Editing a minibinder against a STAS/SEC14 domain protein

Target, a STAS/SEC14 domain-containing protein from unclassified Sphingobacteriales, or one domain of it: MNVIIHHEKFKLSVLEDSHLQLSVSGDLHQLEVESIFIGLEQGLEQLRRADGKKVLLADVTKLADVHASGRRVVFLRLYNLGFDRIACFGRTSYIKYLIQFIIIGLRMSDRIRYFESEAAAREWLNS

Starting binder, 65 residues: DDEDDDELEEELHALVVRAFLSGPDDPEGLRALKRLIRKRYKNDPEAVRGLLKIAEKMFGEDEEQ

In silico complex, binder last:
């Protein structure tokens, strides 16, 4: 697994034949979210799945908030990265419903799902 | 009928886009979004409560982020 970002609030790694793996924590603002998206682009260049698909596992368990400027970056940038599946997992919290709004606004209901466990998220990603 | 459901989904989509792009201080957007959330998710009270909380945050949040 190759580490692309190692930051106080977020870590991004590539498991080259499988997926990008992201963990995020704390409160994210515009510059932090932009850094994550730069890393996601770099990670997608390293991903070597046999099926050519773009897959992300995102641990949002410790994510407290994404401020309006950061939410705007997610909304403007995420769709164009072309992910086939994004599995998010974390606690039952308002983050679950923020992700639901992202799904609605980007029309990505077939590509993004939220899970309350890592095991369920991984199972869906590999199905 | 299915066309009424499609119109609800399109209106909901538009208000969610507005929430992400316009930011806070939009009481008309908030009122409309809350109405649509209650209608769309009427059979899922937990989802209604959670989505209303997010709607209030997105339209009521300060600009200092």
């Amino acid at each position: 697994m190759n580490v692309i970002i190692h930051h106080e609030k977020f870590k991004l790694s590539v498991l080259e034949d499988s997926h990008l793996q992201l963990s995020v924590s704390g409160d994210l603002h515009q510059l932090e979210v932009e850094s994550i998206f730069i890393g996601l682009e770099q990670g997608l260049e390293q991903l070597r799945r046999a099926d050519g698909k773009k897959v992300l596992l995102a641990d949002v368990t410790k994510l407290a908030d994404v401020h309006a400027s950061g939410r705007r970056v997610v909304f403007l940038r995420l769709y164009n990265l072309g992910f086939d599946r994004i599995a998010c997992f974390g606690r039952t919290s308002y983050i679950k419903y923020l992700i639901q709004f992202i799904i609605i606004g980007l029309r990505m209901s077939d590509r993004i799902r939220y899970f309350e466990s890592e095991a369920a998220a991984r199972e869906w990603l590999n199905s | 009928d299915d066309e009424d459901d499609d119109e609800l989904e399109e209106e909901l989509h538009a208000l969610v886009v507005r929430a992400f792009l316009s930011g806070p201080d939009d009481p008309e957007g908030l009122r409309a979004l809350k109405r649509l959330i209650r209608k769309r998710y009427k059979n899922d009270p937990e989802a209604v409560r959670g989505l209303l909380k997010i709607a209030e945050k997105m339209f009521g949040e300060d600009e200092e982020q």

The site centred on a hydrophobic helical surface of the target, formed by Phe75 and a stretch from Tyr94 through Phe101 to Gly105, with Asp65, Arg71 and Arg107 at its edges. The binder covered it mainly with its first and third helices. All structures and binding outcomes here are computed predictions, not experimental findings.

Round 1 made V16S, G50L and Q65N in the binder. Val16 had rested against target Phe101, Ile104 and Gly105, Gly50 had grazed target Tyr97, and Gln65 had met target His67. The model predicted a large loss in affinity relative to the starting design. Ser16 hydrogen-bonded to the target backbone but lost Ile104, Leu50 reached Tyr97, and Asn65 had no steady partner. A polar serine may have suited this hydrophobic patch poorly.

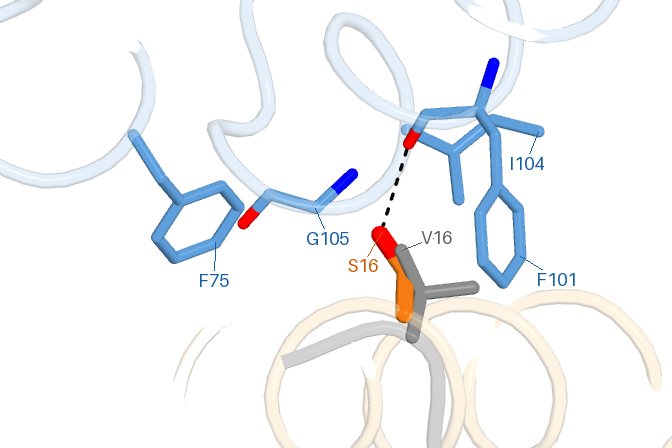
V16S, with the old side chain gray, the new one orange, and target Phe75, Phe101, Ile104 and Gly105 blue. Dashes in these pictures mark polar contacts in a single prediction; the text follows the consensus of the predictions, so the two can differ.

Round 2 combined E10R, V16Y and F20L. Near Val16, binder Glu10 had formed a salt bridge with target Arg107, and Phe20 had nestled among target Arg71, Phe75, Phe101 and Ile102. The variant was predicted to perform far worse than the starting design. It could not be placed reliably, so charge repulsion and crowding were only possible causes.

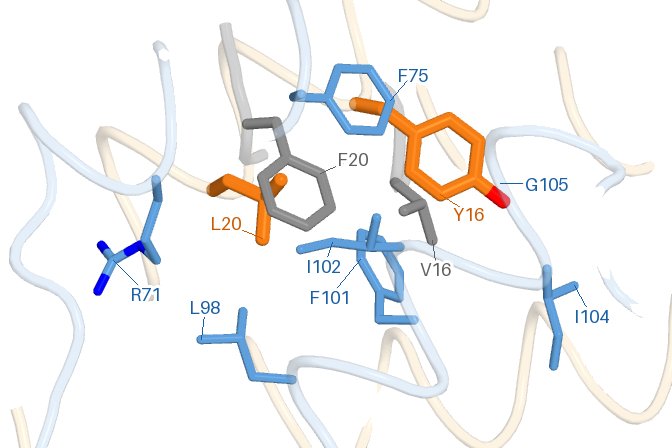
F20L and V16Y near target Arg71, Phe75, Phe101 and Ile104.

Round 3 tried Y41E, K57Q and E61D. Binder Tyr41 had brushed target Gln100 and Ile104, while Lys57 and Glu61 had paired with target Asp65 and Arg71, respectively. The binder ranked below the starting design in predicted binding. Gln57 hydrogen-bonded to target Tyr94, probably too little to make up for the lost salt bridges.

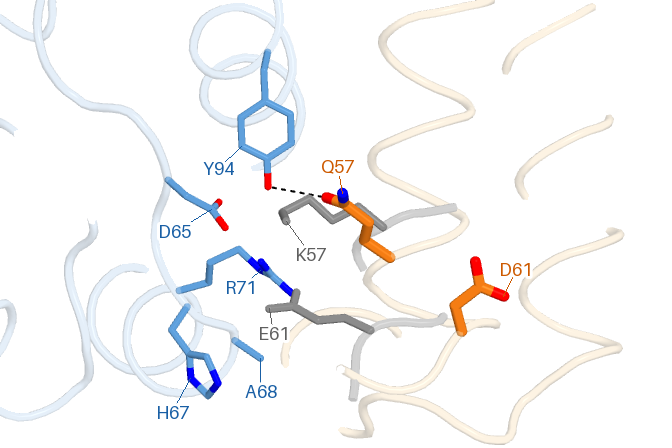
K57Q and E61D near target Asp65, Arg71 and Tyr94.

Round 4 introduced G23L, A55I and M58L. Binder Gly23 had skimmed target Arg72, and Ala55 and Met58 had lain against target Phe101. Computed affinity fell sharply. Leu23 found no lasting contact, Ile55 stayed on Phe101, and Leu58 met target Arg71 instead. Branched side chains may have fitted badly around the Phe101 ring.

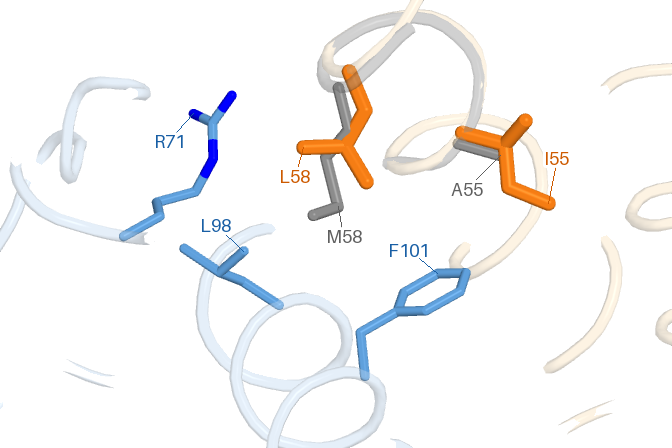
M58L and A55I with target Arg71, Leu98 and Phe101.

Round 5 paired V17A with A55V. Binder Val17 had touched target Phe75 and Gly105, and Ala55 target Phe101. The variant was expected to perform worse than the starting design. Both positions kept their partners, but binder Leu51 lost target Tyr97 and Gln100, so extra bulk at 55 may have shifted the third helix.

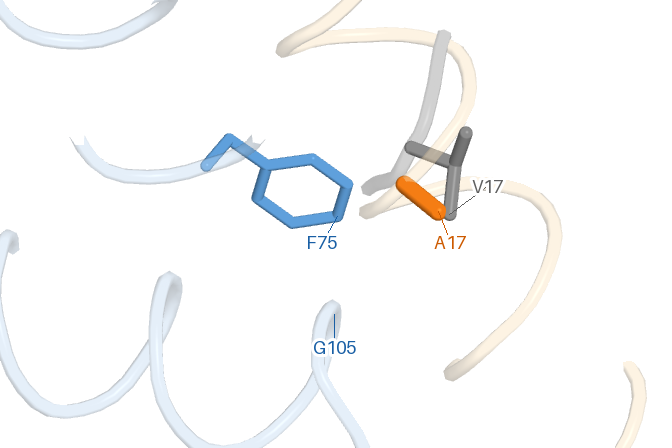
V17A with target Phe75 and Gly105.

Round 6 made L12H, V17Y and M58S. Binder Leu12 had leaned on target Ile104, Val17 on target Phe75 and Gly105, and Met58 on target Phe101. The prediction ranked this binder far below the starting design. No dependable binding arrangement emerged, perhaps because hydrophobic contact residues had become larger or more polar.

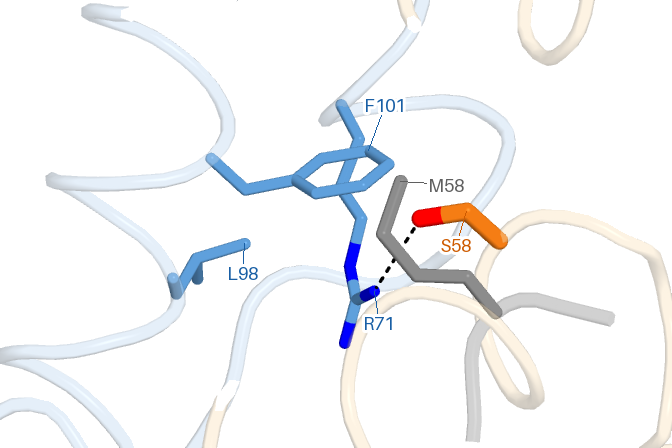
M58S with target Arg71, Leu98 and Phe101.

Round 7 tried L12I and K34V. Binder Leu12 had contacted target Ile104, whereas Lys34 had no steady partner on the target. The model showed a gain in affinity, and this became the best design so far. Ile12 only grazed Ile104 and Val34 stayed off the interface, while binder Ala47 met target Tyr97 and binder Lys57 hydrogen-bonded to target Tyr94. The benefit may have been indirect, and both edits were carried forward.

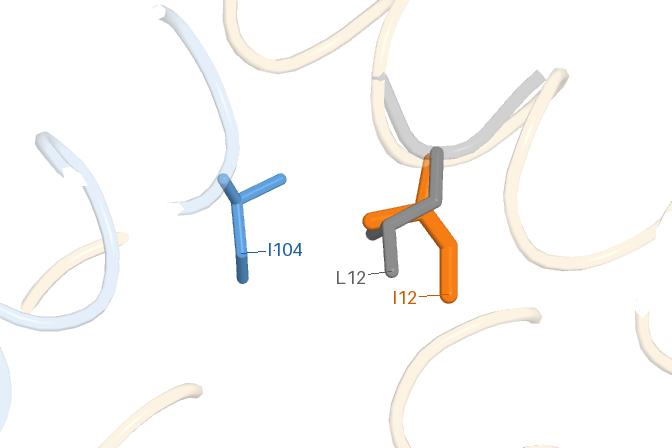
L12I beside target Ile104.

Round 8 combined V16S and F20W. Binder Val16 had covered target Phe101 and Ile104, and Phe20 had spanned target Phe75 and Phe101. The variant was predicted to perform far worse than the best design so far. Its placement was uncertain, but serine was again a suspect, and tryptophan may have been too large.

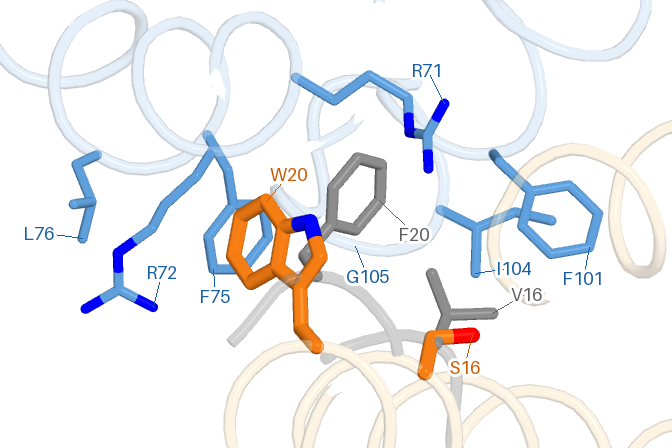
F20W and V16S, laid onto the earlier design's pose, near target Phe75, Phe101 and Ile104.

Round 9 introduced L21M and L33D. Binder Leu21 had touched target Phe75 and made a backbone hydrogen bond with target Arg72, while Leu33 had met target Phe101. In predicted binding, the variant ranked far below the best design so far. No reliable complex emerged, though burying aspartate beside Phe101 would plausibly have been costly.

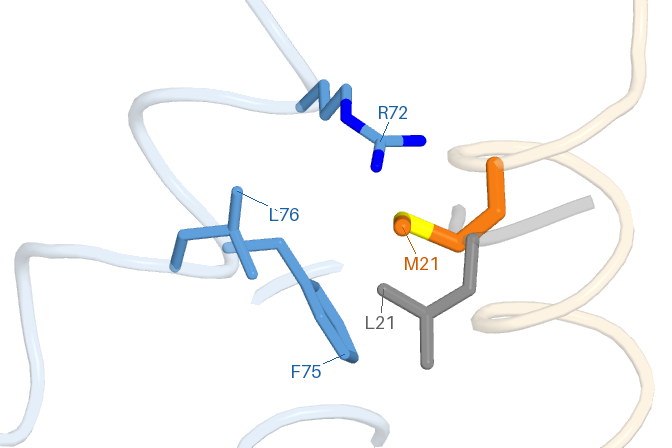
L21M with target Arg72, Phe75 and Leu76.

Round 10 made D25G, R35K and Q65N, at binder positions that then had no steady target contact. The model predicted a gain in affinity over the best design so far, and all three edits were kept. Binder Asn65 brushed target His67 and Met58 gained target Arg71, but the contacts added in round 7 disappeared. These changes did not explain the improvement.

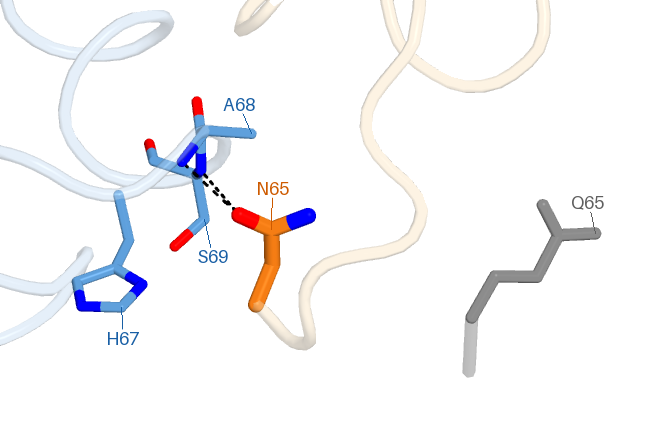
Q65N, with the old binder laid onto the new pose, near target His67, Ala68 and Ser69.

Round 11 tried S22N, L51F and I54Q. Binder Ser22 had no steady partner, Leu51 had covered target Tyr97, Gln100 and Phe101, and Ile54 target Tyr94, Tyr97, Leu98 and Phe101. The variant was predicted to perform on par with the best design so far and was not kept. Phe51 added target Ile104, and Gln54 retained its neighbours while hydrogen-bonding to the Tyr94 backbone. Both positions appeared to allow some variation.

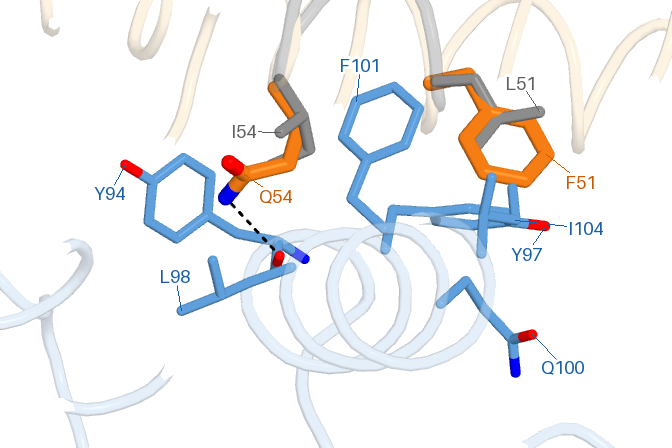
I54Q and L51F with target Tyr94, Tyr97, Phe101 and Ile104.

Round 12 combined H13F, R18K and L51F. Binder His13 had hydrogen-bonded to target Arg107 and the Gly105 backbone, Arg18 had no steady partner, and Leu51 sat as before. The binder's computed rank fell below the best design so far. Phe13 and Phe51 both reached target Ile104, but phenylalanine could not supply histidine's hydrogen bonds, a likely cost.

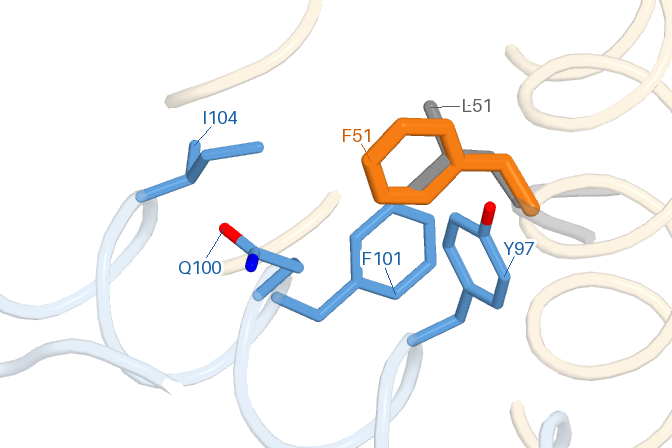
L51F with target Tyr97, Gln100, Phe101 and Ile104.

Round 13 paired H13F with I54Q, again changing the binder's contacts near target Arg107 and Tyr94. Predicted affinity dropped relative to the best design so far. Both new side chains kept their neighbours, but Phe13 lacked the hydrogen bonds. Since L51F and I54Q had been tolerated together, H13F was the likeliest cause of these two losses.

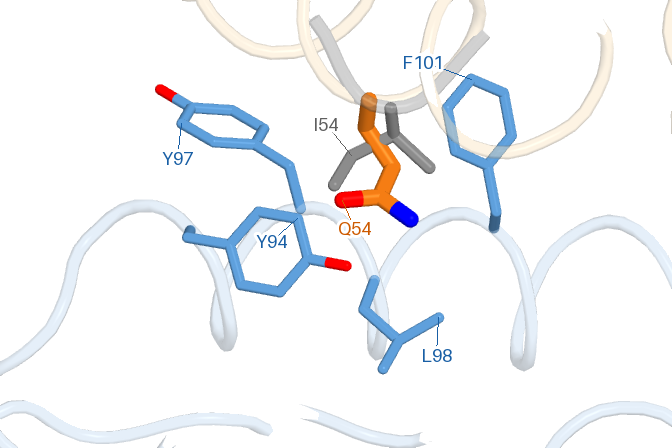
I54Q with target Tyr94, Tyr97, Leu98 and Phe101.

Round 14 made Y41E and A47L. Binder Tyr41 had lightly touched target Ile104, and Ala47 target Tyr97. The variant was modelled to perform far worse than the best design so far. Leu47 settled against Tyr97, while Glu41 made no steady contact. Y41E had also appeared in round 3, and one possibility was that tyrosine supported the binder's own fold.

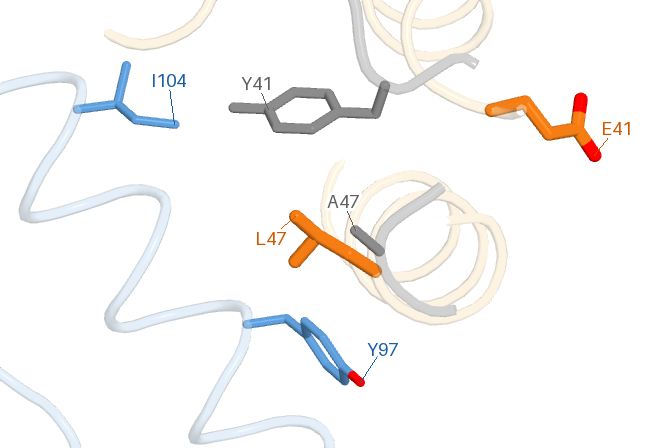
A47L and Y41E with target Tyr97 and Ile104.

Round 15 introduced F20Y and G50P. Binder Phe20 had sat among target Arg71, Phe75, Phe101 and Ile102, and Gly50 had grazed target Tyr97. The binder was predicted to rank far below the best design so far. Tyr20 lost Phe101 and Ile102, while Pro50 met Tyr97. The hydroxyl may have displaced the ring, and proline may have strained the third helix.

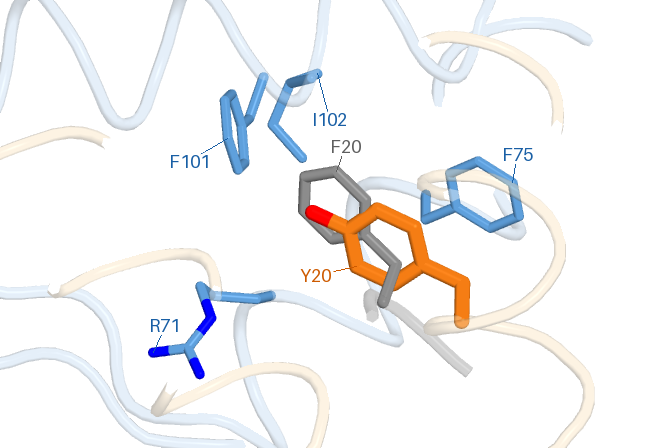
F20Y with target Arg71, Phe75, Phe101 and Ile102.

Round 16 tried H13K and L33H. Binder His13 had engaged target Gly105 and Arg107, and Leu33 target Phe101. The computed loss in affinity was large. The binder's position was unresolved, but lysine could have repelled Arg107, and histidine may have been too polar beside Phe101.

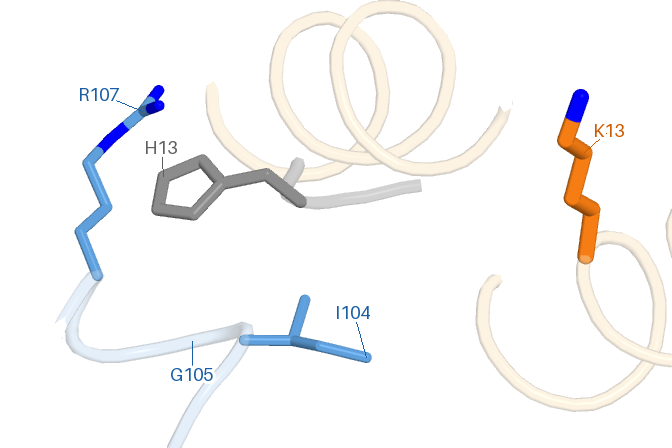
H13K, laid onto the earlier design's pose, with target Ile104, Gly105 and Arg107.

Round 17 combined V17I, E46K and L51I. Binder Val17 had met target Phe75, Glu46 had skimmed target Tyr97, and Leu51 had covered target Tyr97, Gln100 and Phe101. The variant was expected to perform far worse than the best design so far. Without a trustworthy complex, altered shape could not be separated from the charge reversal.

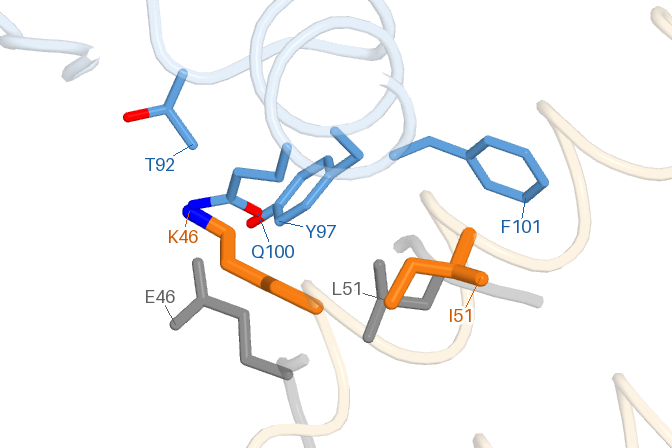
L51I and E46K near target Tyr97, Gln100 and Phe101.

Round 18 made E10R, G50A and L51E. Binder Glu10 had paired with target Arg107, Gly50 had brushed target Tyr97, and Leu51 had lain across target Tyr97, Gln100 and Phe101. Predicted binding ranked far below that of the best design so far. No secure placement was found, possibly because arginine faced a like charge and glutamate a largely hydrophobic surface.

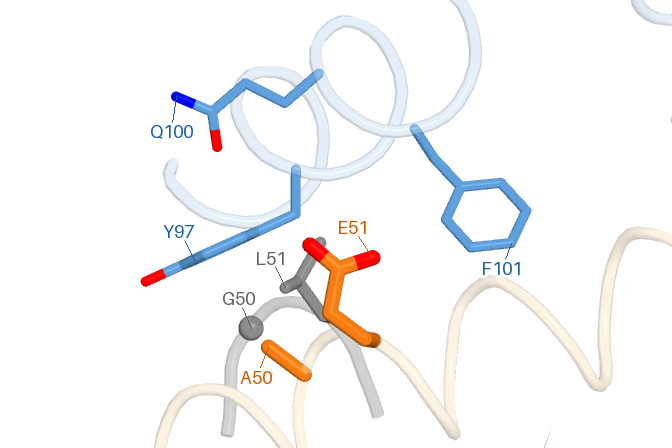
L51E and G50A with target Tyr97, Gln100 and Phe101.

The best design overall in predicted binding came from round 10 and carried L12I, D25G, K34V, R35K and Q65N: DDEDDDELEEEIHALVVRAFLSGPGDPEGLRALVKLIRKRYKNDPEAVRGLLKIAEKMFGEDEEN

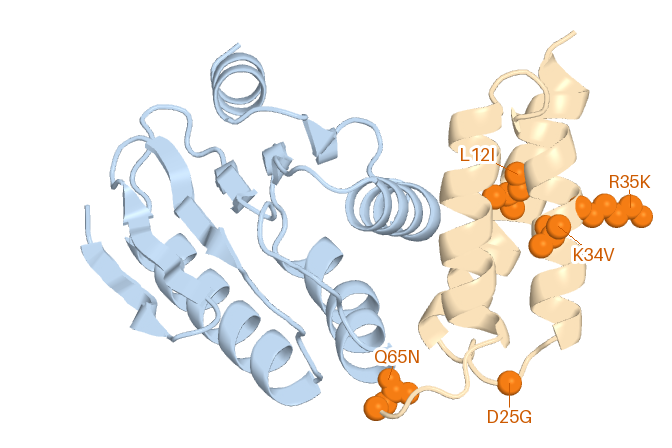
The whole final complex, with the target pale blue, the binder pale orange and side chains changed from the start as orange spheres.

The predictions favored a close hydrophobic fit around target Phe101, supplied by binder Val16, Phe20, Leu33, Ile37, Leu51, Ile54, a small Ala55 and a flexible Met58, with Val17 and Leu21 covering target Phe75. At the edges they favored polar partners: binder Glu10 and His13 for target Arg107, His13 also for the target Gly105 backbone, and binder Lys57 for target Asp65. Phenylalanine at 51 and glutamine at 54 were tolerated together.

They disfavored designs with serine at 16, polar or charged residues at 33, glutamate at 41 or 51, positive charge facing target Arg107, more bulk at 50 or 55, or any tested replacement for binder His13, Val17 or Phe20. Because edits always came in groups, these assignments remained inferences. Both predicted gains came from peripheral edits that left the central residues intact.